# Nanobody substitutions against a PqqD family protein

The target is a PqqD family protein from the Bacillus subtilis group, possibly a single domain of it: MKVKVHKDVIVYEEDGEIILVNMIKNKFYTLDNFSSYIWTKFSEFNDIAKLIDFISGEYKVDKITVKKDIRDFIYDLARVGIVKVYE

The starting nanobody, numbered sequentially along its chain, is: QVQLQESGGGSVQAGGSLTLSCAASGYTSSILLTGWFRQAPGKENEGVAAISSSGGFTTYADSVKGRFTISRDNAKDTVYLRMNSLKPEDTAIYYCASAVRNYRSPILPTYWGQGTQVTVSS

Computed backbone of the complex, before any changes:
Amino acid sequence: MKVKVHKDVIVYEEDGEIILVNMIKNKFYTLDNFSSYIWTKFSEFNDIAKLIDFISGEYKVDKITVKKDIRDFIYDLARVGIVKVYE
Amino acid sequence: QVQLQESGGGSVQAGGSLTLSCAASGYTSSILLTGWFRQAPGKENEGVAAISSSGGFTTYADSVKGRFTISRDNAKDTVYLRMNSLKPEDTAIYYCASAVRNYRSPILPTYWGQGTQVTVSS
């Protein structure tokens, strides 16, 4: 799975929260503190499988559970036009 | 709830200037971001500029950079769009919109003004 931030999305961070703005689609979205942490890791890993492994190891949660939670988060972002998903 | 009212629209010759105002009322302390958007006849709505409630973040569409300036006066709960060097293609209905904090959902509710017409004649 590959994930790309939509080209029209502007990312603004304040006080540990990330605000995502799609100026073309008139959509405004904020991430809570944990979701903001996961978001910053997208750029760090580039590969969702590596991100899943990192989170599973850091929080001692099985990879199947982490995979489901990460995929659900990504698909929620795709539904509101923040990211594009490539299988 | 937040209510927004635009003002300052009108007709101007190409090369002219106008300043739009977006006055907010209601629960204005919940506003995170306010933006200006425009819709020209037969075109989709497009973002023009946006400013954070703190004023620390501003952004502009490429088509207006260097000509338009967004600013805010927190004492008046008002956001301004100063438009210089206006072109006929800037002709549109201009809307302000504010995204407000929502502690129950990551999707921010957005409140829209009614719009103000800007017409730039050649």

All structures and changes in binding described here are computational predictions, not experimental observations.

## Ser54Leu + Ile107Lys

What happens when Ser54Leu in CDR2 is paired with Ile107Lys in CDR3? The candidate is expected to be a weaker binder than the starting design. Neither can be placed reliably on the target, so no contacts explain the difference.

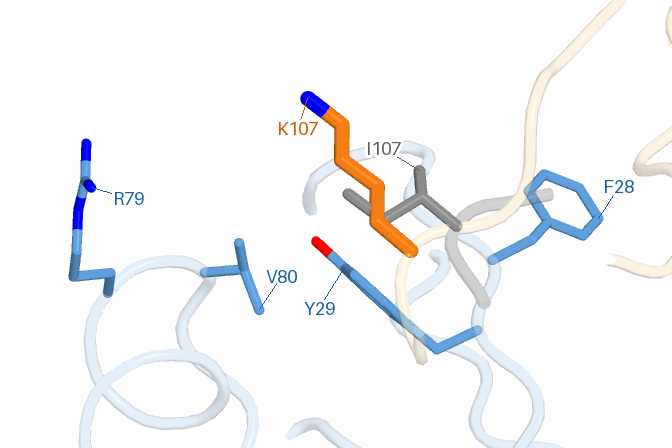
Ile107Lys near target Phe28, Tyr29, Arg79 and Val80, with the old side chain gray, the new one orange and target residues blue. These views use one predicted model apiece and draw its polar contacts as dashes; the text counts only contacts that most of the models share.

## Ala50Ser + Phe57Ile

How does CDR2 respond to Ala50Ser + Phe57Ile? A weaker binder is again expected. The pair adds a hydroxyl and removes an aromatic ring, but the binding position stays uncertain and the cause is unknown.

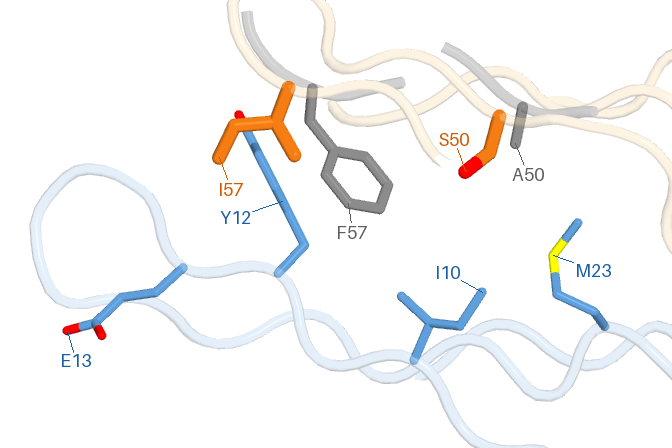
Ala50Ser + Phe57Ile with target Ile10, Tyr12, Glu13 and Met23.

## Phe57Gly + Ile107Leu

What comes of Phe57Gly in CDR2 with Ile107Leu in CDR3? Predicted binding is about unchanged, and the starting design remains the current lead. Without a dependable model of the complex, this says little about either position.

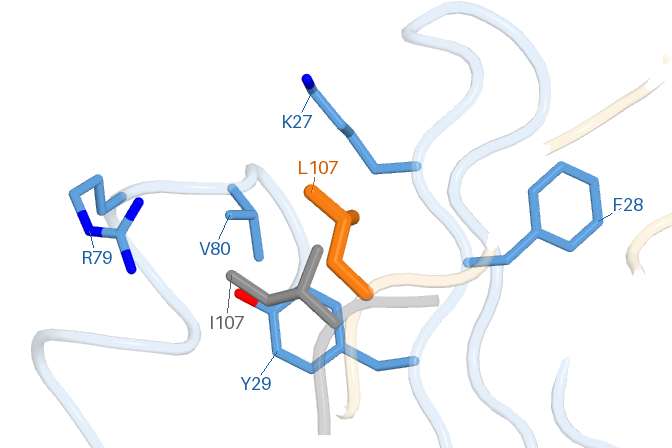
Ile107Leu near target Lys27, Phe28, Tyr29, Arg79 and Val80.

## Pro106Arg + Leu108Ser

What does Pro106Arg + Leu108Ser do in CDR3? This candidate is expected to be a stronger binder and becomes the current lead.

A credible interface now appears. Arg106 forms a salt bridge with target Asp69 and rests against Phe73, both helical residues, while its backbone hydrogen-bonds to that of target Asp32. Ser108 bonds to Thr30 on a target strand, including a link between backbones. Arginine supplies both a positive charge and the backbone NH that proline lacks, which may help anchor the loop, although the two substitutions cannot be credited separately.

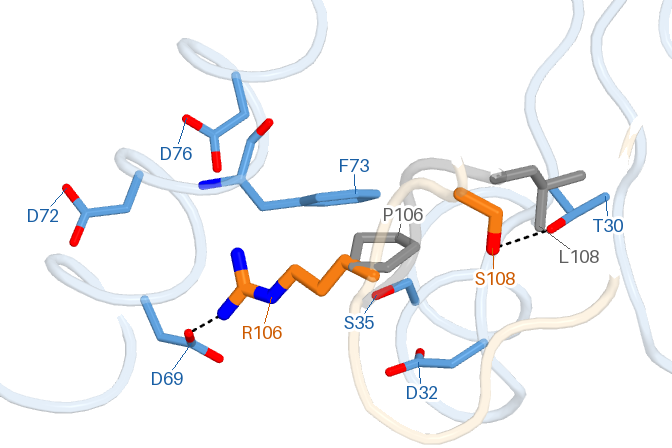
Pro106Arg + Leu108Ser with target Thr30, Asp32, Asp69 and Phe73, the old binder overlaid on the new pose.

## Ser108Tyr

How does Ser108Tyr fare in the same loop? It is expected to bind about as well as the current lead and is not kept. Tyrosine preserves the backbone bond to target Thr30 but gives up serine's other hydrogen bond there. In exchange it bonds to target Glu17 and lies along Thr30, Leu31 and Asp32, an apparently even trade.

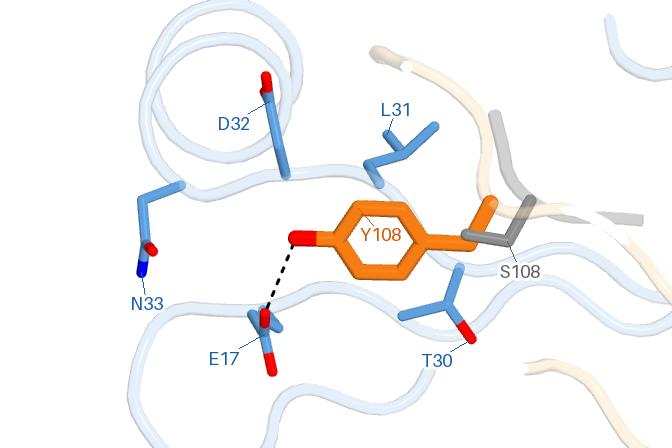
Ser108Tyr with target Glu17, Thr30, Leu31 and Asp32.

## Ser54Lys + Ala97Ile

What follows from Ser54Lys in CDR2 and Ala97Ile in CDR3? The result is expected to be a stronger binder, and both substitutions are carried forward.

Ser54 has a hydrogen bond to target Glu14, whereas the longer, positive Lys54 lies against Glu14 and forms a salt bridge with Asp15. Ile97 presses against target Phe28, which alanine only grazes. Binder Gly56 also gains a backbone bond to target Tyr12 and binder Phe57 reaches Ile19, while binder Asn45 and Thr110 lose their contacts with Asn26 and Phe28, respectively. Charge pairing, fuller hydrophobic contact or both could account for the gain.

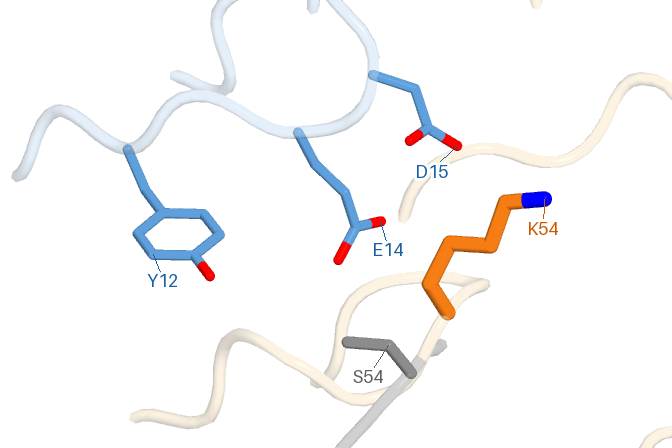
Ser54Lys with target Tyr12, Glu14 and Asp15.

## Leu32Thr

What is the effect of Leu32Thr in CDR1? This single substitution is expected to give a much stronger binder, which becomes the current lead.

Leucine merely rests against target Thr30. Threonine keeps that contact and adds a hydrogen bond, while binder Ser108 gives up one of its own to Thr30. A small side chain with a hydroxyl seems to suit this polar spot better than a larger, purely hydrophobic one.

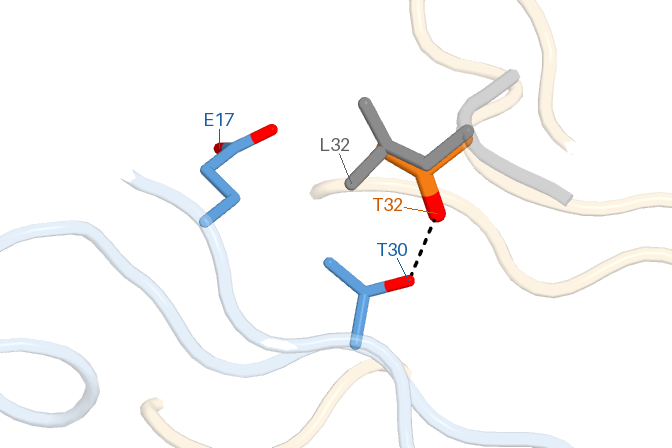
Leu32Thr with target Glu17 and Thr30.

## Gly55Leu + Ser108Thr

Where does Gly55Leu in CDR2 plus Ser108Thr in CDR3 lead? A much weaker binder is expected, so the current lead stands.

Thr108 reproduces serine's contacts with target Thr30. Leu55 adds contact and a backbone bond to target Glu14, which glycine scarcely reaches. However, binder Gly56 loses its backbone bonds to target Tyr12 and Glu14, and binder Phe57 leaves Ile10. This suggests a disturbed CDR2, though neither substitution is tested alone.

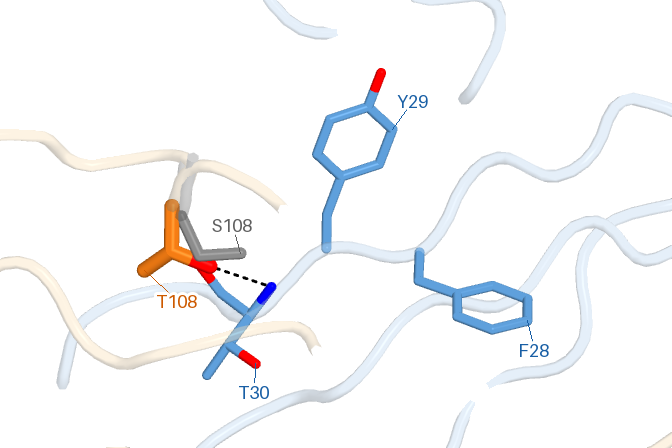
Ser108Thr with target Phe28, Tyr29 and Thr30.

## Lys54Met + Ser108Leu

What about Lys54Met + Ser108Leu, in CDR2 and CDR3? The candidate is expected to be a far weaker binder, and its position on the target becomes uncertain. Methionine cannot form lysine's salt bridge with target Asp15, and leucine lacks the hydroxyl that serine offers the backbone of target Thr30. Either loss may contribute.

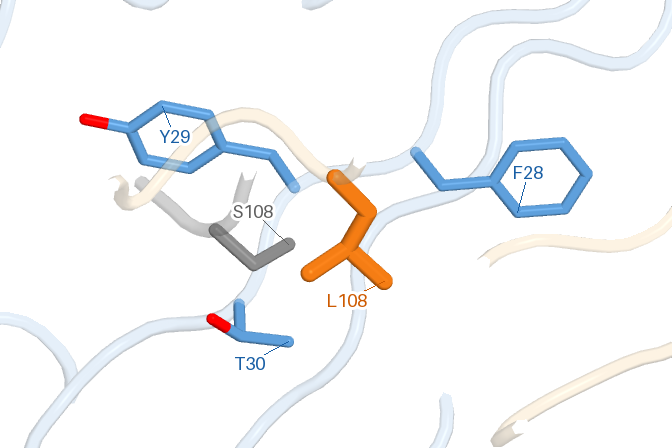
Ser108Leu with target Phe28, Tyr29 and Thr30.

## Gly56Leu + Ser108Gln

How do Gly56Leu in CDR2 and Ser108Gln in CDR3 compare with the current lead? Together they are expected to make a much weaker binder.

Leu56 only brushes target Tyr12 and Glu14, where glycine makes backbone hydrogen bonds. Gln108 keeps the backbone pairing with target Thr30 but loses serine's additional bond. CDR3 also slips from target Phe28, Tyr29 and Leu31, despite new framework contacts. Glycine may allow a close approach that a bulky side chain prevents.

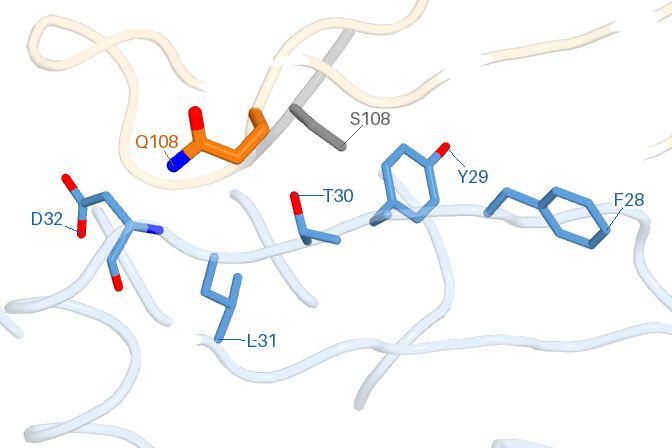
Ser108Gln with target Phe28, Tyr29, Thr30, Leu31 and Asp32.

## Gly56Ile + Phe57Pro

What do the adjacent CDR2 substitutions Gly56Ile + Phe57Pro do? Here too, a much weaker binder is expected.

Ile56 loses glycine's backbone bonds and just skims target Tyr12. Phe57 covers a largely hydrophobic patch of target Ile10, Tyr12, Ile19 and Val21, but proline makes no lasting contact. Both new residues restrict the backbone, which may pull CDR2 out of shape, and binder Lys54 also loses contact with target Asp15.

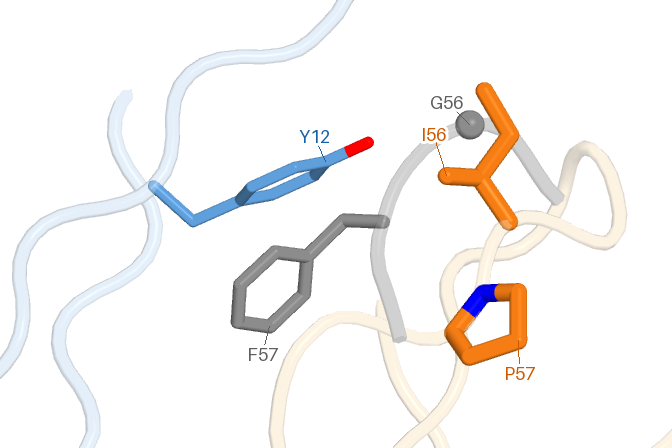
Gly56Ile + Phe57Pro with target Tyr12, the old binder overlaid on the new pose.

## Phe57Tyr + Arg101Leu

What results from Phe57Tyr in CDR2 with Arg101Leu in CDR3? The design is expected to be a much weaker binder and can no longer be placed reliably. Leucine cannot replace the salt bridge from Arg101 to target Glu17, and tyrosine's hydroxyl may sit poorly on the patch that Phe57 covers. Their separate effects are unknown.

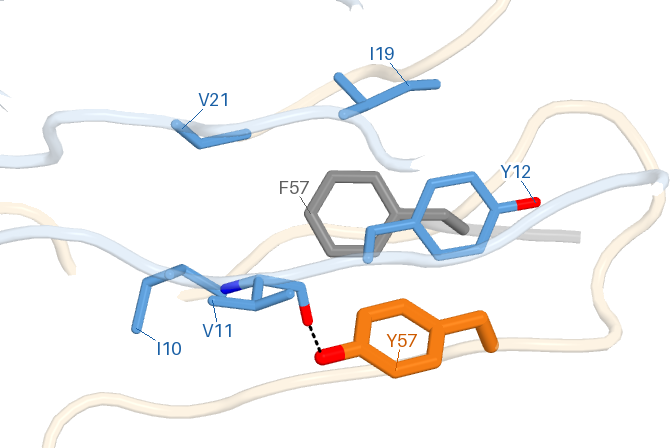
Phe57Tyr with target Ile10, Val11, Tyr12, Ile19 and Val21.

## Arg106Tyr

How does Arg106Tyr play out in CDR3? It is expected to be a far weaker binder than the current lead.

Tyrosine still touches target Phe73, but the salt bridge to Asp69, the hydrogen bond to Ser35 and the backbone link to Asp32 all disappear. Binder Ile107 also leaves target Leu31, and binder Ala99 and Thr110 leave Tyr29. Arginine's polar contacts appear to hold the surrounding loop in place.

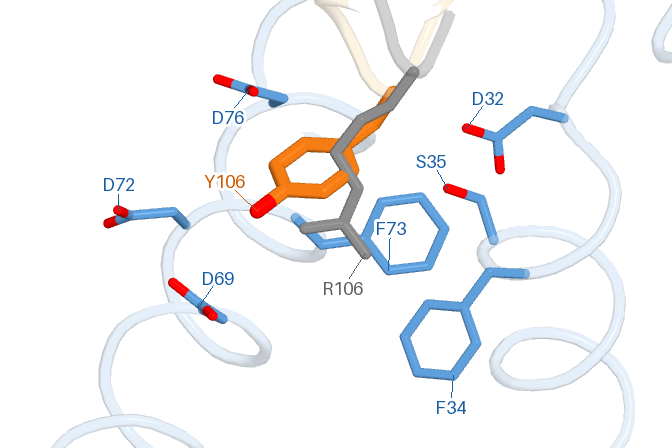
Arg106Tyr with target Asp32, Ser35, Asp69 and Phe73.

## Ser105Phe

What about Ser105Phe, one position earlier in CDR3? No real change in binding is expected, and serine stays. Both residues make only glancing contact with target Asp32, so the ring probably finds little surface to use.

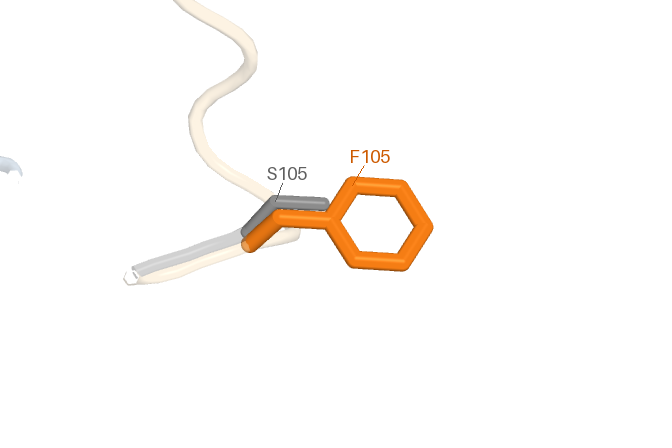
Ser105Phe, with no target residue near enough to be drawn.

## Phe57Ile + Ile107Val

What happens with Phe57Ile in CDR2 and Ile107Val in CDR3? The pair is expected to yield a much weaker binder.

Ile57 keeps only target Tyr12 from phenylalanine's patch. Val107 keeps target Tyr29 but no longer reaches Leu31 or the helical Asp76 and Leu77. Backbone bonds from binder Lys54 and Gly56 are lost too. Both smaller side chains seem to underfill their sites, though their shares of the loss are unclear.

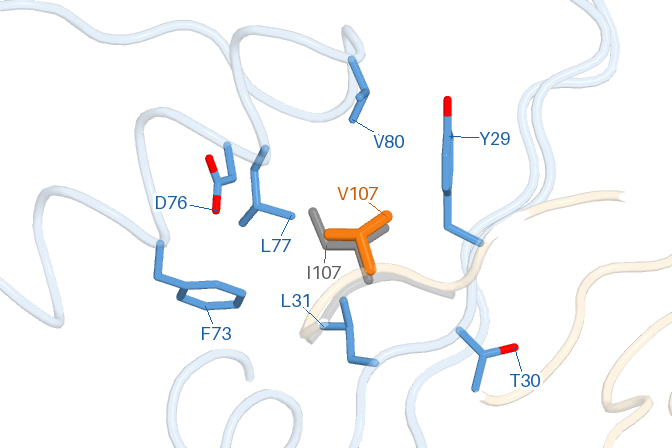
Ile107Val with target Tyr29, Leu31, Asp76 and Leu77.

## Thr32Leu + Ser108Ala

How does Thr32Leu in CDR1 work alongside Ser108Ala in CDR3? The expectation is a much weaker binder.

Both residues still touch target Thr30, and the backbone pairing at 108 survives, but the hydrogen bonds made by their hydroxyls are gone. CDR2 also loses bonds to target Tyr12 and Glu14. Given the predicted gain from Leu32Thr alone, reversing it probably explains at least part of the decline.

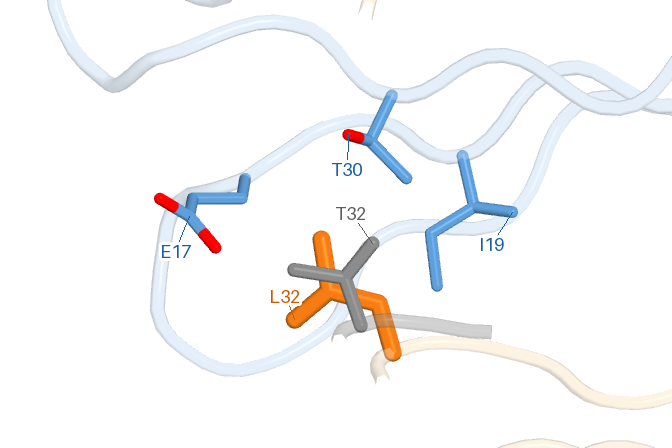
Thr32Leu with target Glu17, Ile19 and Thr30.

## Arg106Phe

What does Arg106Phe do in CDR3? This candidate is expected to be a much weaker binder. Like tyrosine, phenylalanine keeps target Phe73 but loses the bonds to Asp32, Ser35 and Asp69, and neighboring CDR3 contacts fall away. An aromatic ring apparently cannot replace arginine's charge and hydrogen bonding.

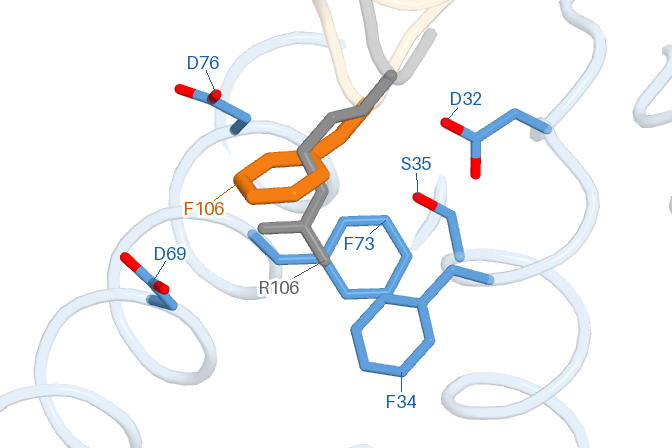
Arg106Phe with target Asp32, Ser35, Asp69 and Phe73.

## The overall best design

The best design combines Leu32Thr + Ser54Lys + Ala97Ile + Pro106Arg + Leu108Ser. It is expected to be a much stronger binder than the starting nanobody, and its interface is modelled with confidence.

Its sequence is: QVQLQESGGGSVQAGGSLTLSCAASGYTSSITLTGWFRQAPGKENEGVAAISSKGGFTTYADSVKGRFTISRDNAKDTVYLRMNSLKPEDTAIYYCISAVRNYRSRISPTYWGQGTQVTVSS

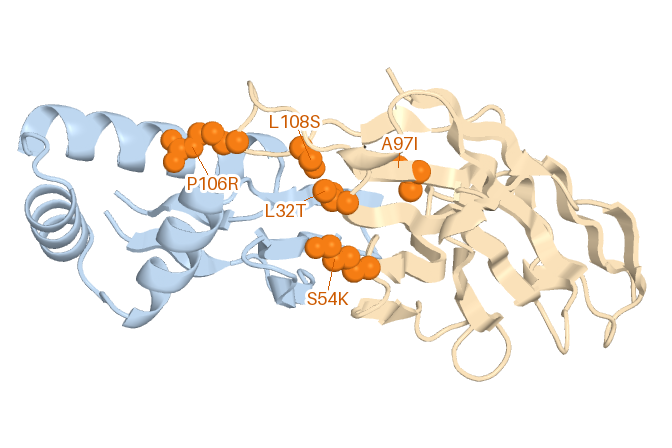
The final complex, with the target pale blue, the binder pale orange and side chains that differ from the start shown as orange spheres.

## What this target wants from a binder

The predictions favor positive side chains facing the target's acidic residues: Arg106 at Asp69, Lys54 at Asp15 and Arg101 at Glu17. They also favor small hydroxyl-bearing residues around target Thr30, namely Thr32 and Ser108, with CDR3 backbone bonds to target Thr30 and Asp32. The evidence is clearest for Arg106 and Thr32, whose positions are tested singly. Position 108 tolerates tyrosine in an earlier lead, and position 105 appears to matter little.

The favored hydrophobic contacts are Phe57 on the target's Ile10, Tyr12, Ile19 and Val21, Ile97 on Phe28, and Ile107 among Tyr29, Leu31 and Leu77. Glycine at binder position 56 seems to let CDR2 bond closely with target Tyr12 and Glu14.

The predictions argue against aromatic rings at binder position 106 and leucine at 32. On evidence from paired substitutions only, they also discourage bulk at 55 or 56, smaller side chains at 57 or 107, and removing the charge at 54 or 101.